The target was an archaeal ribosomal-protein-alanine N-acetyltransferase.

Target sequence: MFSVIKIASETLTEQYNPSLFNYFYETYPQGFLVAEKAHKIIGFIVGVKTSINSARILMLSVSKPYRRQKIGSTLLKQFIEQITKEHIRNITLEVRTKNHEAIKFYEKHDFKITNKITKFYQNGEDAYIMEKTLF

Starting nanobody, numbered sequentially rather than by an antibody scheme: QVQLQESGGGLVQAGGSLRLSCAASGFIFSNPLMGWYRQAPGKEREFVAAIENGQPPGYADSVKGRFTISRDNAKNTVYLQMNSLKPEDTAVYYCAAFLVTVAGTEEYWGQGTQVTVSS

Here is the predicted structure of the unmutated complex.
Amino acid sequence: MFSVIKIASETLTEQYNPSLFNYFYETYPQGFLVAEKAHKIIGFIVGVKTSINSARILMLSVSKPYRRQKIGSTLLKQFIEQITKEHIRNITLEVRTKNHEAIKFYEKHDFKITNKITKFYQNGEDAYIMEKTLF
Amino acid sequence: QVQLQESGGGLVQAGGSLRLSCAASGFIFSNPLMGWYRQAPGKEREFVAAIENGQPPGYADSVKGRFTISRDNAKNTVYLQMNSLKPEDTAVYYCAAFLVTVAGTEEYWGQGTQVTVSS
């Protein structure tokens, strides 16, 4: 069987840890979605359930040549559809406070900033917590 | 400052058991993804097990059925129960914590604890 994790690892660049991909796929495969074009992985989203009613987005990445083609939005919508089937009612993520592009992207998908955590990242940068309520 | 402190390593005969502990402190967020990795002499560090709240634990194939990872959130401590130990399990075992976000992964590592399994 061709491993989805292997295909995803071939399209990722920085911020990659292969053992974490294996862990996420084995423990919650429904929260690990990929986008393919011409037999090539061009993007992915990874999320986990944090409780019976809650999920968290861990990763959302699109290969650079394929950005600005709505692939990120499609992955996010498919992930939300999947977790809604599983009766998840709340979804969260963390984003650098200075990453205005990412913040706008998630606000477009009805996420809201609900908290700020100072010095969240090792380099001392702050994070926003963004949340979306599902029904 | 995030700190991870392993304990519980030692010398044990094949077929024996050990329980490793990893006490975590200094996390701004509670309940990061916690895991165990190991490194045998002359080999690369390899995944052993991981646990995150709300998810079942995950294991490397080589330890499934023999090792159990668990977590005590009140003590901020992760455990690795190692049963049916084999000489091939001999390694330095590292506790790790990961804060995985859309901005990337922050990794924190302990100093390691030696596990030696004699035949």

Every structure and outcome here reflects a prediction of the interface, not a laboratory measurement.

The first mutant was I28V+E52L. In the binder's CDR1, Ile28 rested on target Ile117, while in CDR2, Glu52 made a salt bridge with target Arg56 and a backbone hydrogen bond to Tyr23. Judged against the starting design, the predicted hold on the target was far firmer, and this became the working design. Val28 still met Ile117. Leu52 gave up the salt bridge, kept the backbone bond and packed against target Tyr23 and Val48, and binder Thr101 gained a hydrogen bond to target Tyr121. That hydrophobic patch probably suited leucine better than a carboxylate, though neither change was tested alone.

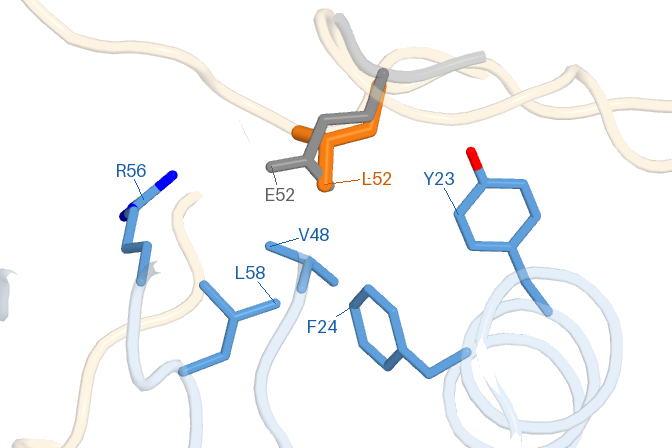
E52L, with the old side chain in gray, the new one in orange and target Tyr23, Phe24, Val48, Arg56 and Leu58 in blue. Each close-up shows one of several predicted models, with close polar atoms joined by dashes; some don't hold up in repeat predictions, and the text doesn't count them.

Next came Q55L+V100I. Binder Gln55 touched target Val48 and hydrogen-bonded to the Lys49 backbone. Val100, in CDR3, sat against target Phe24, Leu58 and Met59, with a backbone bond to Arg56. The computed effect on binding was unfavorable. Ile100 kept the same partners, while Leu55 spread over target Tyr23, Phe24, Thr27, Tyr28 and Val48 but lost the hydrogen bond. The added packing may not have repaid that loss, although the bulkier isoleucine could also have contributed.

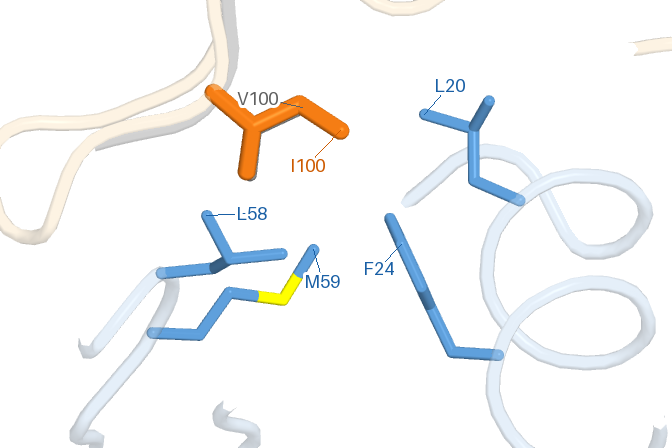
V100I beside target Leu20, Phe24, Leu58 and Met59.

G54V replaced a CDR2 glycine that only grazed target Lys49 and Thr50. For the modelled interaction, this was strongly unfavorable. Val54 lay against target Thr50 and Ser51, and binder Tyr108 gained a hydrogen bond to target Gln122, but Thr101 lost its bond to target Tyr121. Glycine allows backbone angles that valine resists, and the loop may have needed them.

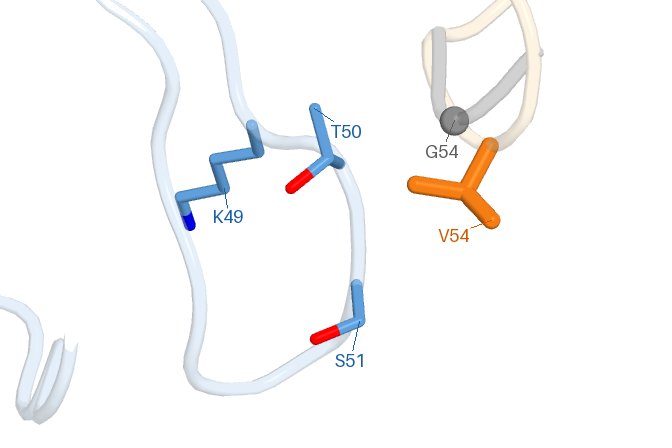
G54V beside target Lys49, Thr50 and Ser51.

L33Y changed a CDR1 leucine seated against Tyr23 and Phe24 on a target helix. Relative to the working design, predicted binding moved sharply downward. Tyr33 touched target Leu20 and Tyr23 but no longer Phe24, and the binder's Thr101 hydrogen bond disappeared again. A rigid ring probably fitted this aromatic surface less well than the smaller leucine.

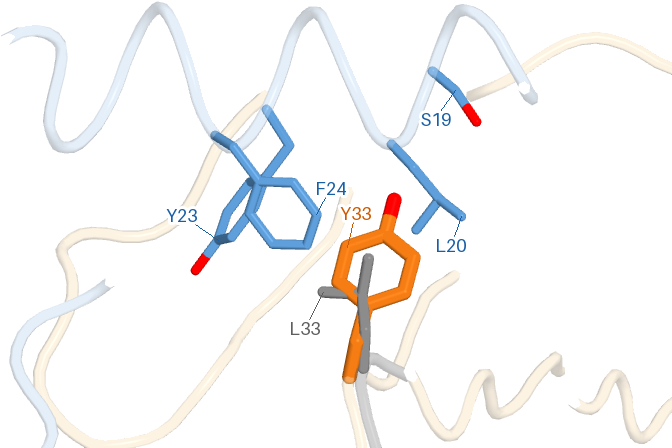
L33Y with target Ser19, Leu20, Tyr23 and Phe24.

F98W enlarged the CDR3 ring that leaned on target Leu20. According to the prediction, it probably impaired binding. Trp98 still met Leu20 but found no new partner, and binder Thr101 lost its bond to target Tyr121. The extra bulk may have nudged CDR3 out of place.

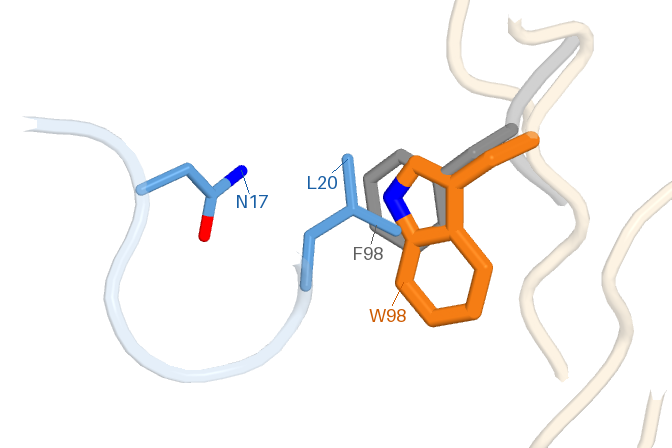
F98W near target Asn17 and Leu20.

G58N+F98Y changed the same binder phenylalanine over target Leu20, together with a CDR2 glycine that brushed target Tyr23. Set against the working design, this mutant was expected to bind far more weakly. It could not be placed reliably on the target, so there were no new contacts to interpret, and neither change could be singled out.

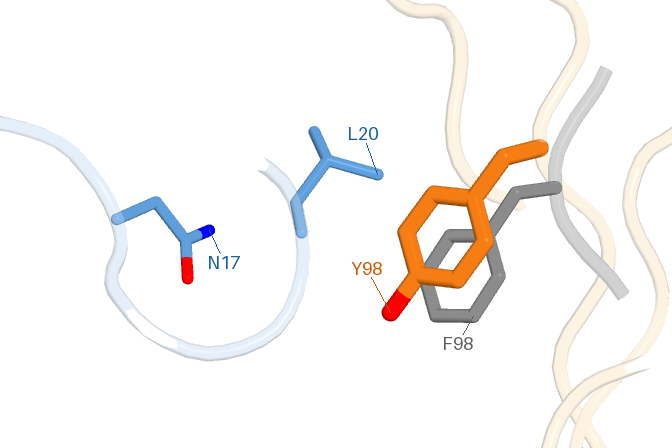
The F98Y change, with target Asn17 and Leu20.

Q55R put a positive charge where the binder's glutamine had met target Val48 and the Lys49 backbone. The modelled grip was far looser than the working design's. Arg55 instead bonded to the backbone of target Thr27 and lay against Tyr28. Binder Pro56 came away from target Thr27, and the Thr101 hydrogen bond was lost. As with leucine here, the link to Lys49 had gone, suggesting that glutamine's length and amide suited the site.

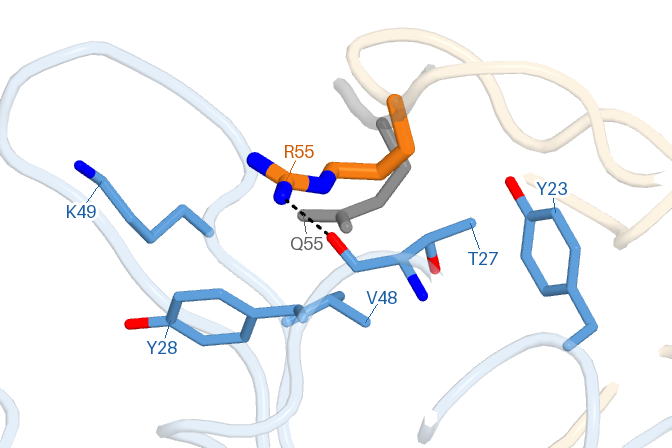
Q55R among target Tyr23, Thr27, Tyr28, Val48 and Lys49.

F98L exchanged the binder's ring on target Leu20 for a smaller aliphatic side chain. Its predicted effect on binding was unfavorable. Leu98 still reached Leu20, but framework Tyr37 lost its packing against target Ser19, and the binder's Thr101 bond went too. With larger and smaller replacements both falling short, phenylalanine seemed the closest fit.

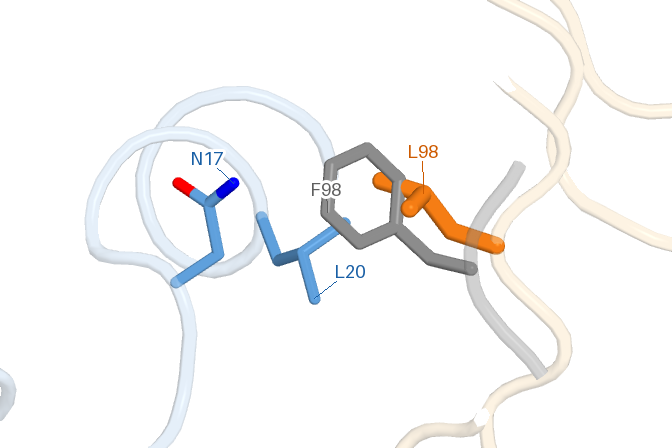
F98L near target Asn17 and Leu20.

L52N+P57A altered CDR2, where Leu52 lay against target Tyr23 and Val48, and Pro57 made glancing contact with Tyr23 and Thr27. The pairing with the target was computed to be much less favorable, and no trustworthy arrangement of the complex emerged. A preference for a hydrophobic residue at position 52 would agree with the first mutant, but losing proline's rigidity could equally have mattered.

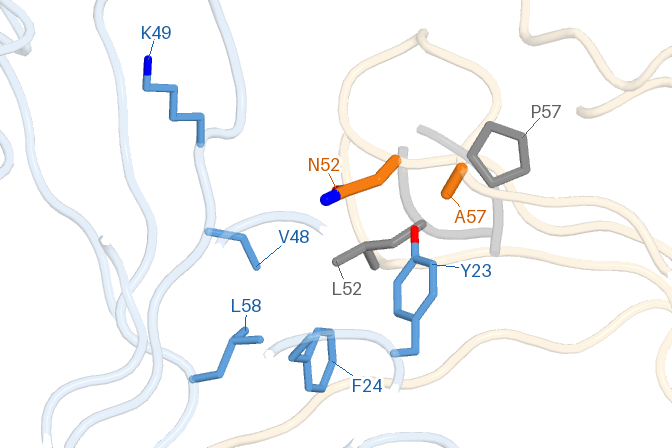
L52N+P57A, with target Tyr23, Phe24, Val48, Lys49 and Leu58.

P32Y replaced a CDR1 proline that had no consistent contact with the target. In the model, binding moved upward, and the change joined I28V+E52L in the working design. Tyr32 only skimmed target Phe120. Binder Tyr37 gained a hydrogen bond to target Asn17, while binder Val28 and Thr101 left target Ile117 and Phe120, respectively. These contacts did not readily explain the gain; perhaps removing proline let the loop settle differently.

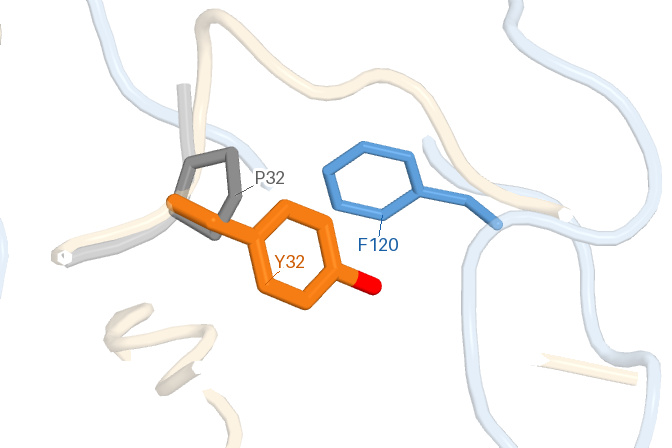
P32Y near target Phe120.

Q55W returned to the binder's glutamine, which now hydrogen-bonded to target Thr27 as well as the Lys49 backbone and still touched Val48. Compared with the new working design, the predicted hold was far looser. The mutant had no dependable placement on the target. Tryptophan presumably could not reproduce the amide's bonds, in keeping with the other replacements here.

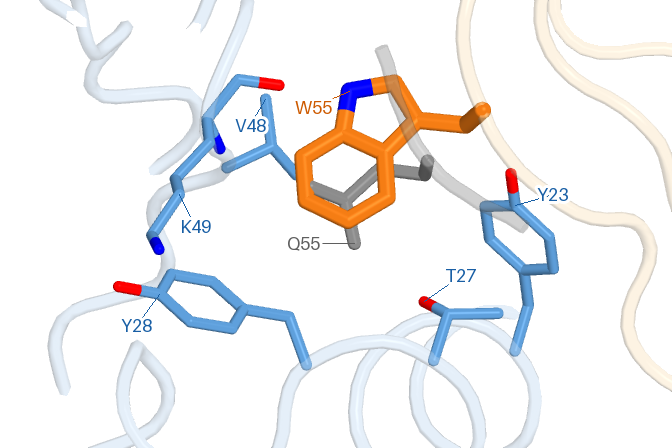
Q55W, with target Tyr23, Thr27, Tyr28, Val48 and Lys49.

A103F+E107G changed CDR3, where Ala103 nestled against target Arg96 and Tyr121, and Glu107 lightly touched Gln122. The computed effect on binding was strongly unfavorable. Neither new residue held a steady contact, and the nanobody shifted. Binder Leu33 left target Leu20 and Phe24, Asn31 lost its backbone bond to target Arg56, and, alongside some new framework contacts, Asp61 approached the like-charged target Glu26. The phenyl ring may have lacked room, or glycine may have slackened the loop.

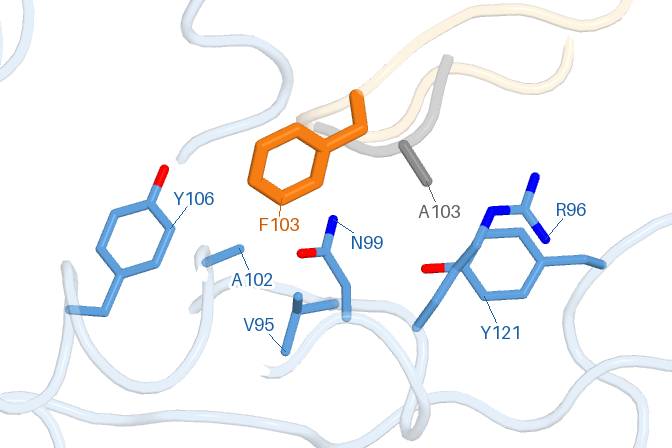
A103F, with target Val95, Arg96, Asn99, Ala102, Tyr106 and Tyr121.

V102L lengthened a CDR3 valine that packed against target Met59 and Val95 and bonded backbone to backbone with Leu58. By the model's estimate, it probably weakened binding. Leu102 kept that bond and met target Leu58, Met59, Leu60, Leu93 and Tyr106, but not Val95. Binder Thr101 left target Glu94, and Tyr37 lost its bond to target Asn17. Accommodating the longer side chain may have disturbed the fit elsewhere.

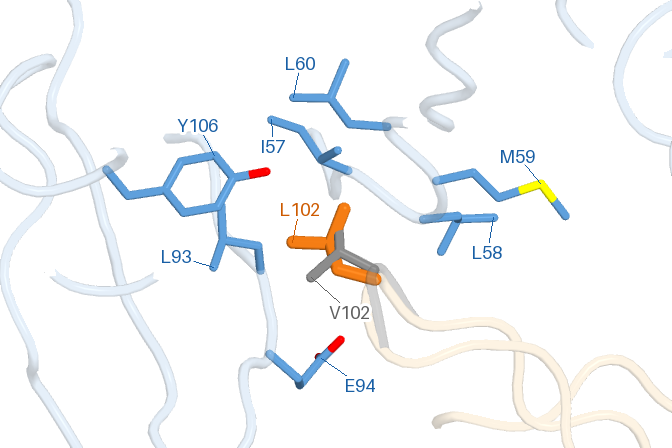
V102L among target Leu58, Met59, Leu60, Leu93, Glu94 and Tyr106.

L33F revisited the CDR1 leucine, which at this stage touched target Leu20, Tyr23 and Phe24. Beside the working design, the mutant was predicted to bind far more weakly. Phe33 kept those partners and added target Leu58, while binder Tyr37 lost its bond to target Asn17. Since tyrosine had also fared badly, the likelier trouble was the ring's size and shape rather than the hydroxyl.

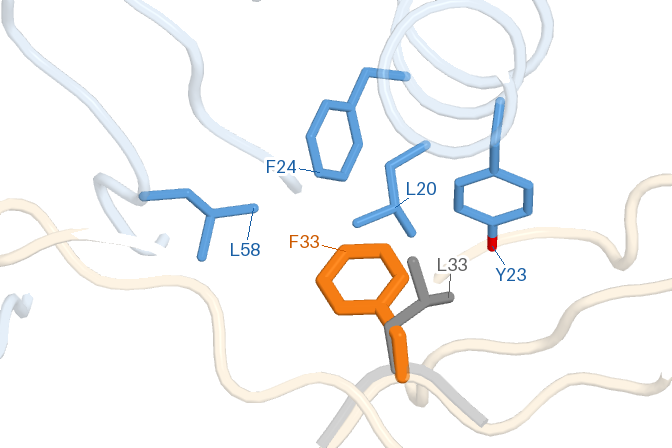
L33F with target Leu20, Tyr23, Phe24 and Leu58.

N31Y replaced a CDR1 asparagine whose contact was a backbone hydrogen bond to target Arg56. Judged against the working design, the modelled hold was firmer, and the change was kept. Tyr31 preserved the bond and packed against target Arg56, Glu94, Ile117, Phe120 and Ile129, although binder Leu33 lost touch with target Leu20. Tyrosine probably suited this mixed surface because its ring could cover hydrophobic groups while its hydroxyl tolerated charged neighbors.

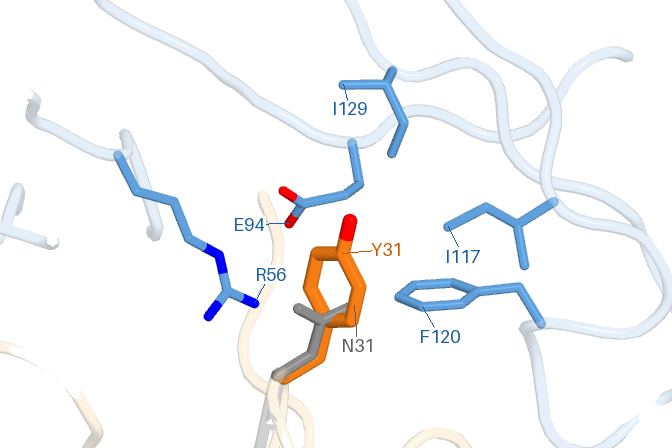
N31Y among target Arg56, Glu94, Ile117, Phe120 and Ile129.

The best design overall carried I28V+N31Y+P32Y+E52L. Its interface was modelled with confidence, and its predicted binding was far better than that of the start.

Final sequence: QVQLQESGGGLVQAGGSLRLSCAASGFVFSYYLMGWYRQAPGKEREFVAAILNGQPPGYADSVKGRFTISRDNAKNTVYLQMNSLKPEDTAVYYCAAFLVTVAGTEEYWGQGTQVTVSS

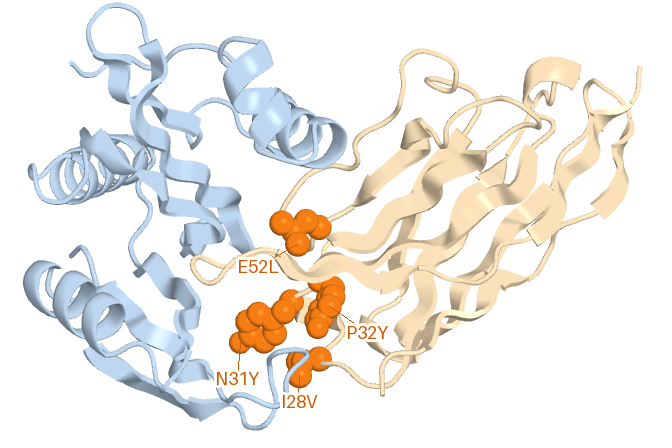
The whole final complex, with the target in pale blue, the binder in pale orange and the side chains changed by I28V+N31Y+P32Y+E52L as orange spheres.

Taken together, the predictions favored closely sized hydrophobic side chains along the target helix bearing Leu20, Tyr23 and Phe24: leucine at binder position 33, phenylalanine at 98 and, on the evidence of paired changes, leucine at 52. They favored glutamine at binder position 55 for hydrogen bonds to target Thr27 and the Lys49 backbone, and tyrosine at 31 to cover the target surface around Ile117 and Phe120, with tyrosine preferred to proline next door at 32. In CDR3, the best design retained compact residues from Val100 to Ala103, which supplied backbone bonds to target Arg56 and Leu58 and, through Thr101, a hydrogen bond to target Tyr121.

On the binder, the predictions argued against aromatic rings at 33, valine in place of Gly54, hydrophobic or positively charged residues at 55, resizing Phe98 and lengthening Val102. Added bulk helped at positions 31 and 32, where the original side chains had done little packing, but where a side chain was already well seated, touching more of the target did not bring better predicted binding.